Swaps in a minibinder against the head closure knob

The starting design is a 93-residue helical minibinder, and its target is the head closure knob. Every structure and every verdict on binding here is computed, not measured.

Target: MRYDKKICFVKKSSDPVYNEETGNYDEAEQHREWRSCLISDMGVEMMNFLFGTVESGAKTIALPGSVHIAYDYLEDEEGRRYKAELRQEARHDTIYQVKRLQ

Starting design: NPYASGLTEEEFQSLVNLFIDIELVAQEDDDEELAEEVGRLFRRVRRDKRIPREDARTILRMLREIADDDEPHEEAARRYREVERILLRVLRQ

Modelled complex:
């Protein structure tokens, strides 16, 4: 089963939105976009290359096609947050190498 | 340059990114043997910081197979050309 997981691209808005009904600015909202993906544990050789050490919870995320979604962080279905350390376009996929936040 | 035959950091990064592409193809094809082979190559290249001539031939064969696909992403196509250039340079030495 190839793309059997989901990942969310989370982008925080930096601009308050004026609410004409209240006459106030509402807090900025998050933009959330879910995509199907393959999530694998990151290999030891890649961890040492990217981080210089083994990193618990590091993942490799593959999405079909060329993905150009703006985001501040990634979030899996269990609510785990990730920072992308490398993005590359492979032959037919977009790859994110990520580590756990916190 | 700490790698044999004059590899820059960018060139080494391109080679590593190629190994990622090949690992993905192996997963897509459910080809465990290819996955193990590319894993061993990655480990040797990272450990030794050199590309022996035999390994360069193996990587070049793998590269040409995945690059023989129609319409890869432009970034990937550029990587294939860059890594092929590197491998051919290694094989000439």
């Amino acid at each position: 089963m190839r793309y059997d997981k989901k990942i969310c691209f989370v982008k925080k808005s930096s601009d308050p939105v004026y609410n004409e009904e209240t006459g106030n600015y509402d807090e900025a909202e998050q933009h959330r976009e879910w995509r199907s993906c393959l999530i694998s544990d990151m290999g030891v050789e890649m961890m040492n290359f990217l981080f210089g050490t083994v990193e618990s919870g590091a993942k490799t995320i593959a999405l079909p096609g060329s993905v150009h979604i703006a985001y501040d962080y990634l979030e899996d279905e269990e609510g785990r947050r990730y920072k992308a350390e490398l993005r590359q376009e492979a032959r037919h996929d977009t790859i994110y190498q990520v580590k756990r936040l916190q | 340059n700490p790698y044999a035959s004059g590899l820059t950091e960018e060139e080494f990064q391109s080679l590593v990114n190629l190994f990622i592409d090949i690992e993905l193809v192996a997963q897509e094809d459910d080809d465990e043997e290819l996955a193990e082979e590319v894993g061993r190559l990655f480990r040797r290249v990272r450990r030794d910081k050199r590309i022996p001539r035999e390994d360069a031939r193996t990587i070049l064969r793998m590269l040409r197979e995945i690059a023989d696909d129609d319409e890869p992403h432009e970034e990937a196509a550029r990587r294939y050309r860059e890594v092929e250039r590197i491998l051919l340079r290694v094989l000439r030495q």

Binder helices 1 and 2 cover target Met46 and Phe49, with helix 1 continuing across the strands that carry target Gln88 and Ile95. Helix 4 and the loop before it hold the target's Ala90–His92 turn. Below, residues belong to the binder unless marked as the target's.

The first candidate is Gln27→Ala/Pro52→Ser. Gln27, in helix 1, grazes target Leu38 and Ser40, while loop residue Pro52 has no lasting contact. Predicted binding is improved, and this becomes the working design. Ala27 only brushes target Arg2 and Ser52 stays clear, so the contacts do not explain the gain.

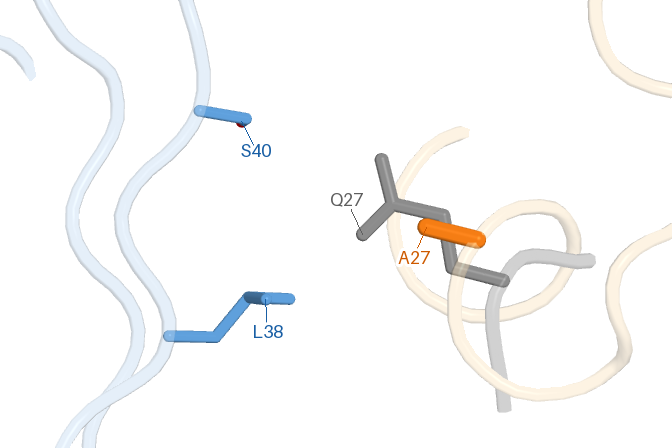
Gln27→Ala, with the old side chain gray, the new one orange, and target Leu38 and Ser40 blue. Each close-up shows one of several predicted models, with close polar atoms joined by dashes; the description keeps to bonds found in a majority of the models.

Phe12→Leu/Leu24→Phe alters helix 1, where Phe12 rests on target Phe49 and Leu24 on target Ala62, Asp93 and Ile95. The candidate underperforms in silico. Leu12 loses its partner, and Phe24 trades target Asp93 for target Thr60. Lost aromatic packing or added bulk could be responsible.

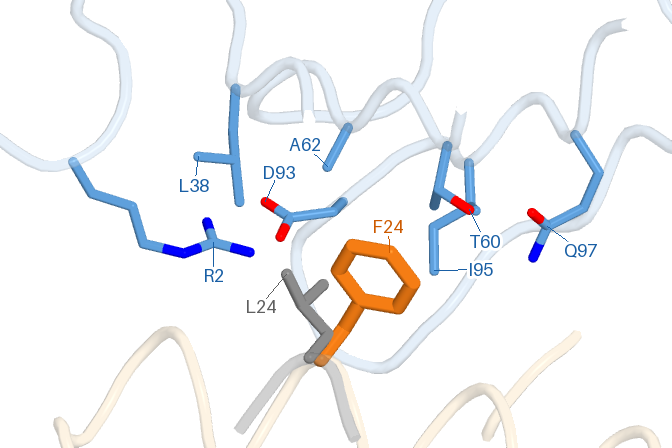
Leu24→Phe among target Thr60, Ala62, Asp93 and Ile95.

Next comes Ile20→Val/Val25→Leu/Ala27→Gln/Ala76→Val. Ile20 sits against target Met46, Gln88 and Ile95, and Ala76 against target Ala90; Val25 and Ala27 skim target Arg91 and Arg2, respectively. Predicted binding is sharply reduced, and the binder cannot be placed reliably. A cavity at 20 or crowding at 76 is plausible.

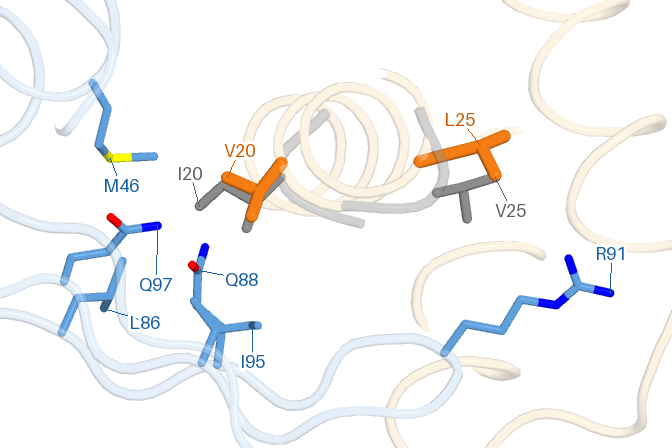
Ile20→Val/Val25→Leu near target Met46, Gln88, Arg91 and Ile95.

In Phe12→Leu/Phe42→Leu/Pro72→Gln/Arg79→Lys, both phenylalanines start on target Phe49, Phe42 also meeting target Glu45 and Met46. Pro72 touches target Arg91, and Arg79 hydrogen-bonds to target Glu89's backbone. The set is predicted to be strongly deleterious. No dependable complex emerges, perhaps because two aromatic rings leave the same patch.

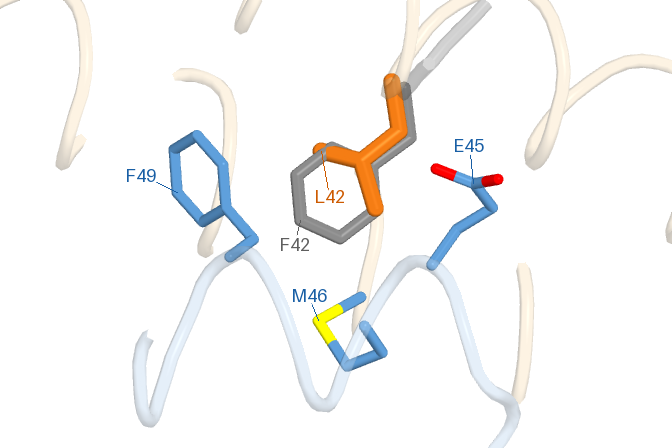
Phe42→Leu beside target Glu45, Met46 and Phe49.

Phe12→Tyr/His73→Gly changes a partner of target Phe49 and a central loop residue. His73 nestles among target Gly65, Ser66, Glu89, His92 and Asp93, and hydrogen-bonds to the backbone of target Ala90 and Arg91. The pair badly underperforms in silico, leaving the placement uncertain. Glycine may empty that niche and loosen the loop, though the tyrosine could contribute.

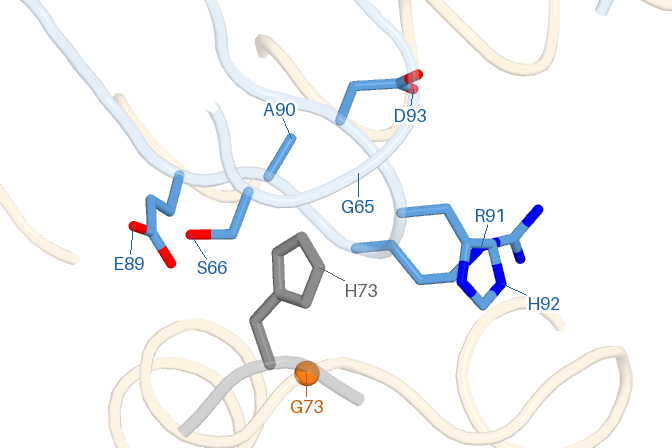
His73→Gly with target Gly65, Ser66 and Glu89–Asp93.

Glu75→Phe replaces a helix 4 residue that lies against target Gln88 and Glu89, hydrogen-bonding to the latter's backbone despite their like charges. Predicted binding is greatly reduced, with no trustworthy arrangement. That bond, which a phenyl ring cannot make, probably outweighs the repulsion.

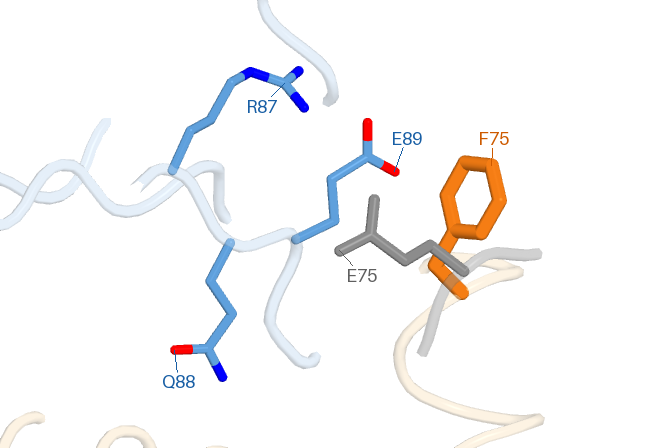
Glu75→Phe near target Arg87, Gln88 and Glu89.

Asp69→Asn/Glu71→Tyr acts on the loop. Asp69 forms a salt bridge with target Arg91 and a hydrogen bond with target His92; Glu71 grazes both. The swaps are predicted to be highly deleterious. Asn69 disengages and Tyr71 only skims target His92. His73 shifts a hydrogen bond from target Ala90 to target Gly65, while Glu28 gains a bridge to target Arg2. The loop likely needs negative charge facing target Arg91.

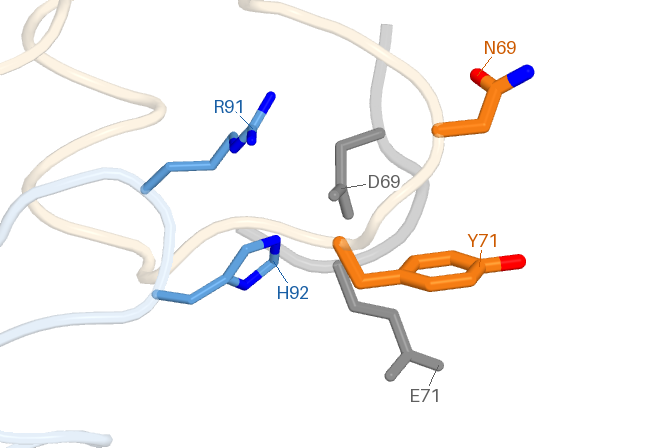
Asp69→Asn/Glu71→Tyr beside target Arg91 and His92.

Val16→Gln/Asp21→Asn/Glu75→Lys/Arg79→Asn spans two helices. Val16 touches target Phe49, Asp21 hydrogen-bonds to target Gln88, and Glu75 and Arg79 both bond to target Glu89's backbone. Predicted binding is steeply reduced, and no firm binding mode appears. Disturbing both backbone bonds is one possible cause.

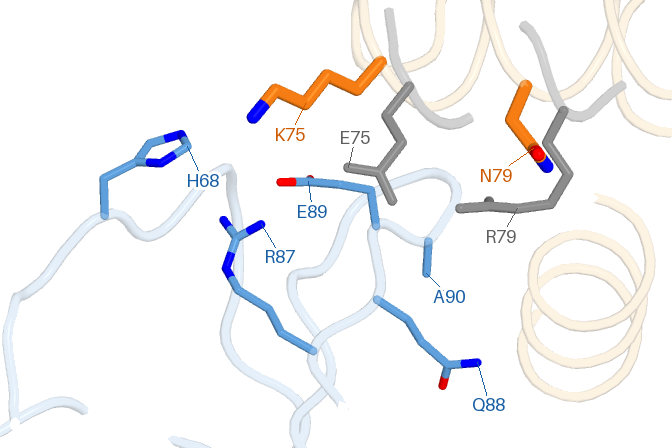
Glu75→Lys/Arg79→Asn near target Gln88, Glu89 and Ala90.

Pro72→Glu exchanges the loop proline lying against target Arg91. It underperforms by a wide margin in silico, without a credible docked structure. Even beside an arginine, another acid may unsettle this already acidic loop.

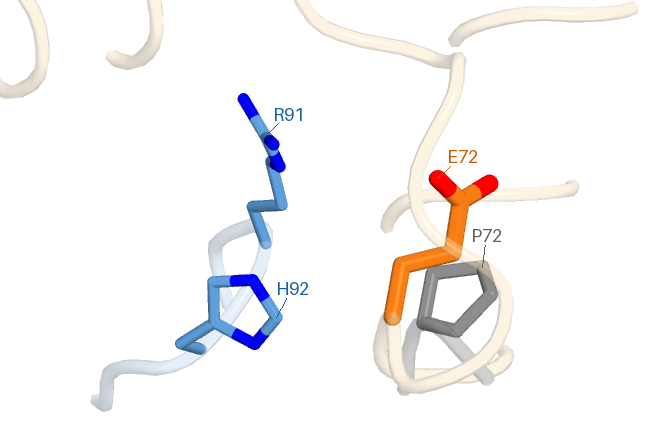
Pro72→Glu beside target Arg91 and His92.

Ile66→Trp/Asp69→Asn involves two partners of target Arg91: Ile66 in helix 3, through a backbone hydrogen bond, and Asp69, through its salt bridge. Predicted binding is much reduced, and the complex is too uncertain to read. The shared Asn69 again suggests lost charge, but tryptophan's bulk may also matter.

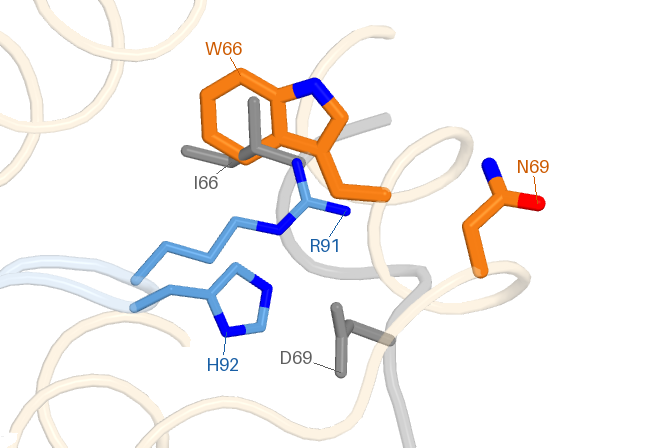
Ile66→Trp/Asp69→Asn near target Arg91 and His92.

Asp21→Glu lengthens a helix 1 acid that bonds to target Gln88 and touches target Ala90. The swap is predicted to be beneficial and joins the working design. Glu21 keeps only the alanine contact, and some packing elsewhere lapses, but Tyr80 gains a hydrogen bond to target Arg91's backbone. A small resettling toward the turn may explain the gain.

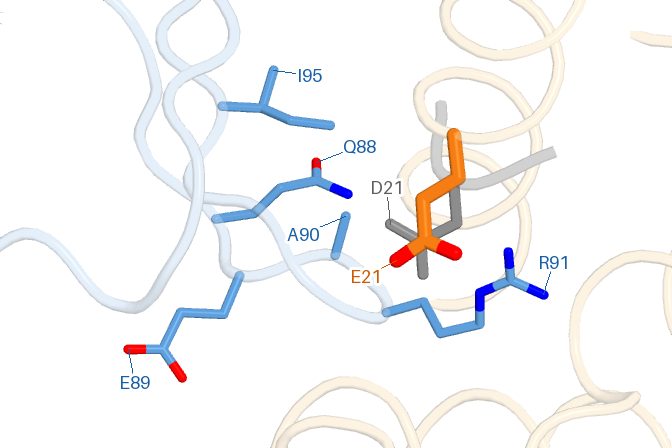
Asp21→Glu with target Gln88, Ala90 and Arg91.

Val16→Met/Glu21→Met/Leu24→Trp/His73→Ile follows. Val16 meets target Met46 and Phe49, Glu21 target Ala90, and Leu24 target Ala62 and Ile95, while His73 fills its niche. The candidate heavily underperforms in silico. Trp24 reaches further, but Ile20 leaves target Ile95, and Ile73 lacks the bond to target Ala90. Extra bulk apparently cannot replace a close, hydrogen-bonded fit.

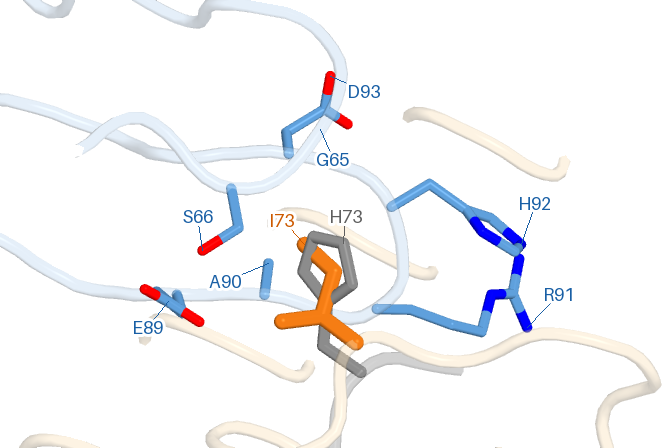
His73→Ile among target Gly65, Ser66 and Glu89–Asp93.

His73→Pro changes only the histidine held between the target's Gly65–Ser66 loop and its turn. Predicted binding is reduced. Pro73 touches just target Glu89 and Arg91, and Val16 and Ile20 lose packing. Both of the histidine's hydrogen bonds vanish, probably because proline has neither a polar ring nor a backbone NH.

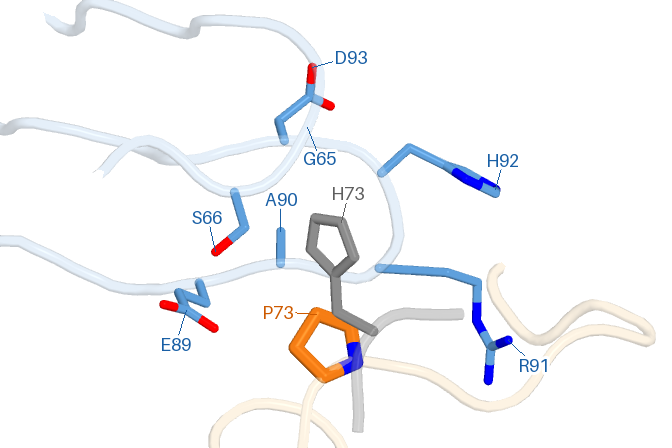
His73→Pro with target Gly65, Ser66 and Glu89–Asp93.

Glu28→Gln neutralizes a helix 1 residue touching target Arg2 and Leu38, close to target Asp93. Predicted binding is essentially unchanged, and Glu28 stays. Gln28 meets target Met1 instead; lost attraction and relieved repulsion may cancel.

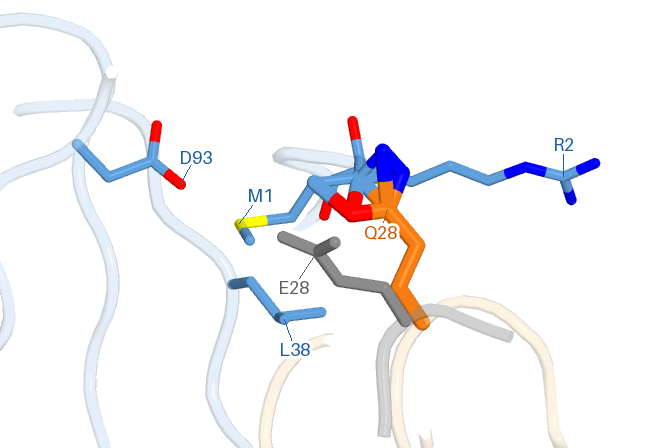
Glu28→Gln near target Met1, Arg2, Leu38 and Asp93.

Ala27→Leu enlarges a side chain that now brushes target Ser40. It is predicted to be deleterious. Leu27 reaches target Leu38, but Tyr80 loses its bond to target Arg91, suggesting that bulk here nudges the binder out of position.

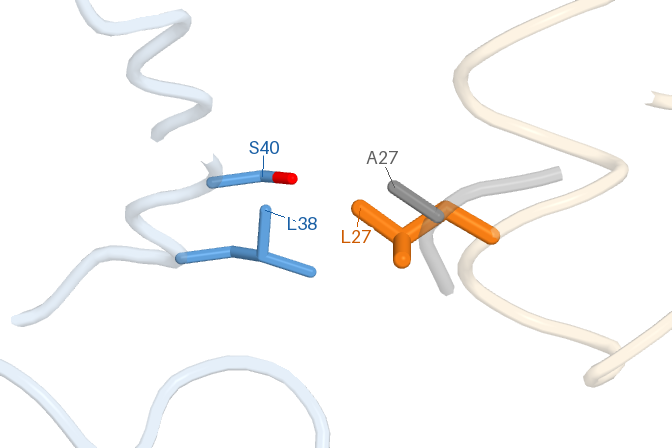
Ala27→Leu beside target Leu38 and Ser40.

In Asn17→His/Leu24→Val/Asp29→Glu/Arg46→Ala, Asn17 starts against target Gln88 with a backbone hydrogen bond. Leu24 touches target Ala62 and Ile95, Arg46 touches target Phe49, and Asp29 has no regular partner. The candidate outperforms in silico and becomes the working design. His17 adds another bond to target Gln88 and reaches target Leu86, Val24 keeps both partners, and Glu21 bonds to target Arg91's backbone. Glu29 and Ala46 make no lasting contact. His17 is a plausible contributor, though no swap is isolated.

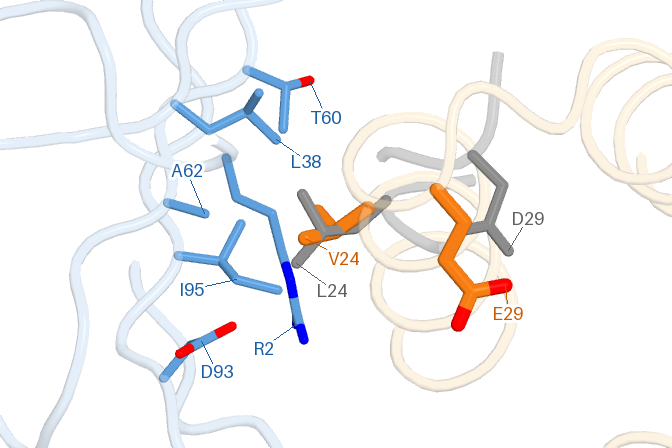
Leu24→Val/Asp29→Glu with target Arg2, Ala62 and Ile95.

Asp68→Glu extends a loop residue that grazes target Arg91. The swap is predicted to be neutral and is not kept. Glu68 has no persistent contact, as fits a peripheral position.

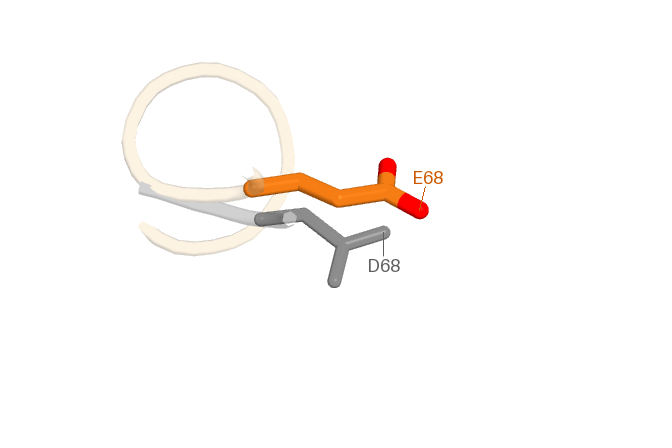
Asp68→Glu, with no target residue near enough to draw.

Phe42→Asp/His73→Asn/Glu75→His/Tyr80→Ile alters the ring covering target Glu45, Met46 and Phe49, plus three residues bonded to the target's Glu89–Arg91 backbone. Predicted binding is severely reduced, with no convincing placement. Charge on the hydrophobic patch and disrupted hydrogen bonds could both contribute.

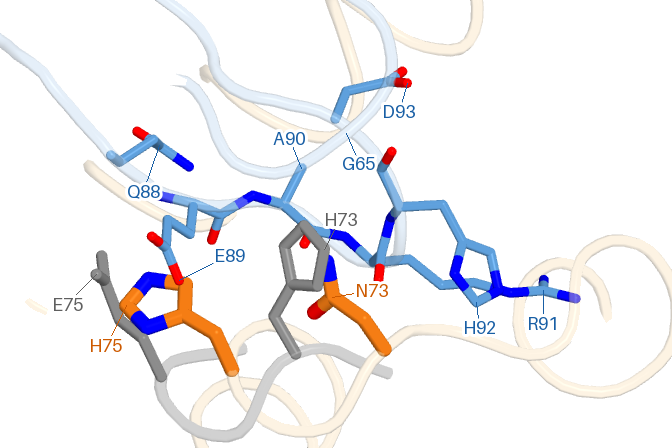
His73→Asn/Glu75→His, laid onto the working design's pose, near target Gly65 and Gln88–Asp93.

Gln13→Phe/Pro72→Gln replaces a helix 1 residue skimming target Phe49 and the proline on target Arg91. Predicted binding is about unchanged, so neither is kept. Phe13 settles against target Phe49, Gln72 retains the arginine contact, and Glu71 gains a backbone hydrogen bond to target His92. Proline thus seems replaceable, at least in this pairing.

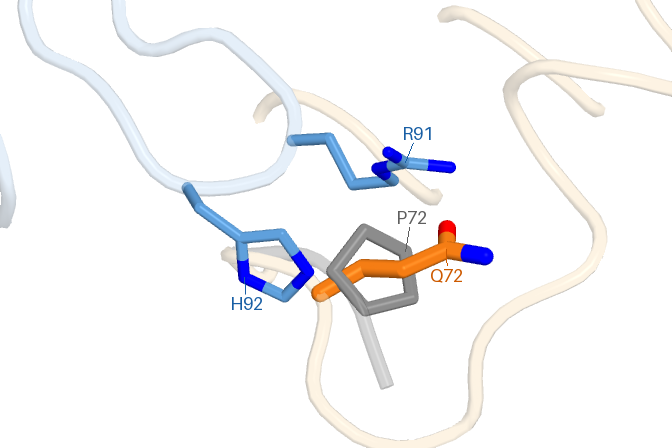
Pro72→Gln beside target Arg91 and His92.

The best design carries Asn17→His/Asp21→Glu/Leu24→Val/Gln27→Ala/Asp29→Glu/Arg46→Ala/Pro52→Ser. Its predicted binding is greatly improved over the start, and its interface is modelled with confidence. In this model Asp70, in place of Asp69, engages target Arg91 and His92.

Final design: NPYASGLTEEEFQSLVHLFIEIEVVAAEEDDEELAEEVGRLFRRVARDKRISREDARTILRMLREIADDDEPHEEAARRYREVERILLRVLRQ

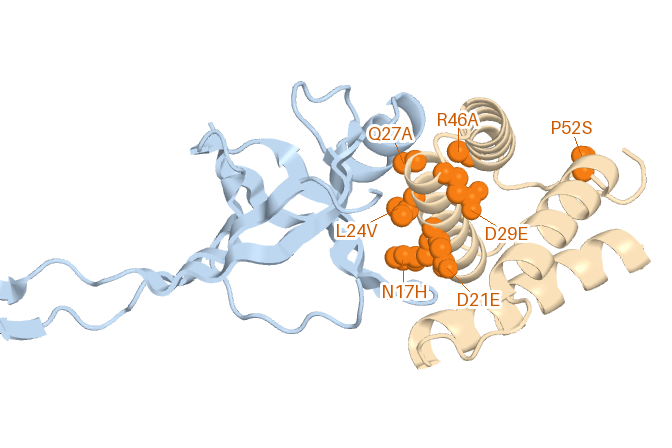
The final complex, with the target pale blue, the binder pale orange and changed side chains as orange spheres.

The predictions favor hydrophobic cover for target Met46 and Phe49, supplied by aromatic Phe12 and Phe42 and aliphatic Val16 and Ile20. Along the target's strands they favor a hydrogen-bonding residue such as His17 at target Gln88, a modest aliphatic side chain at 24, and a small one at 27. Most of these preferences come from combined swaps and remain tentative.

Around the target's turn, single swaps support Glu21, His73 and Glu75, which join Arg79 and Tyr80 in hydrogen-bonding to the target backbone. An aspartate facing target Arg91 also appears useful. The predictions argue against glutamate at 72, leucine at 27, probably aromatics at 24, and trading the turn's hydrogen bonds for hydrophobic bulk.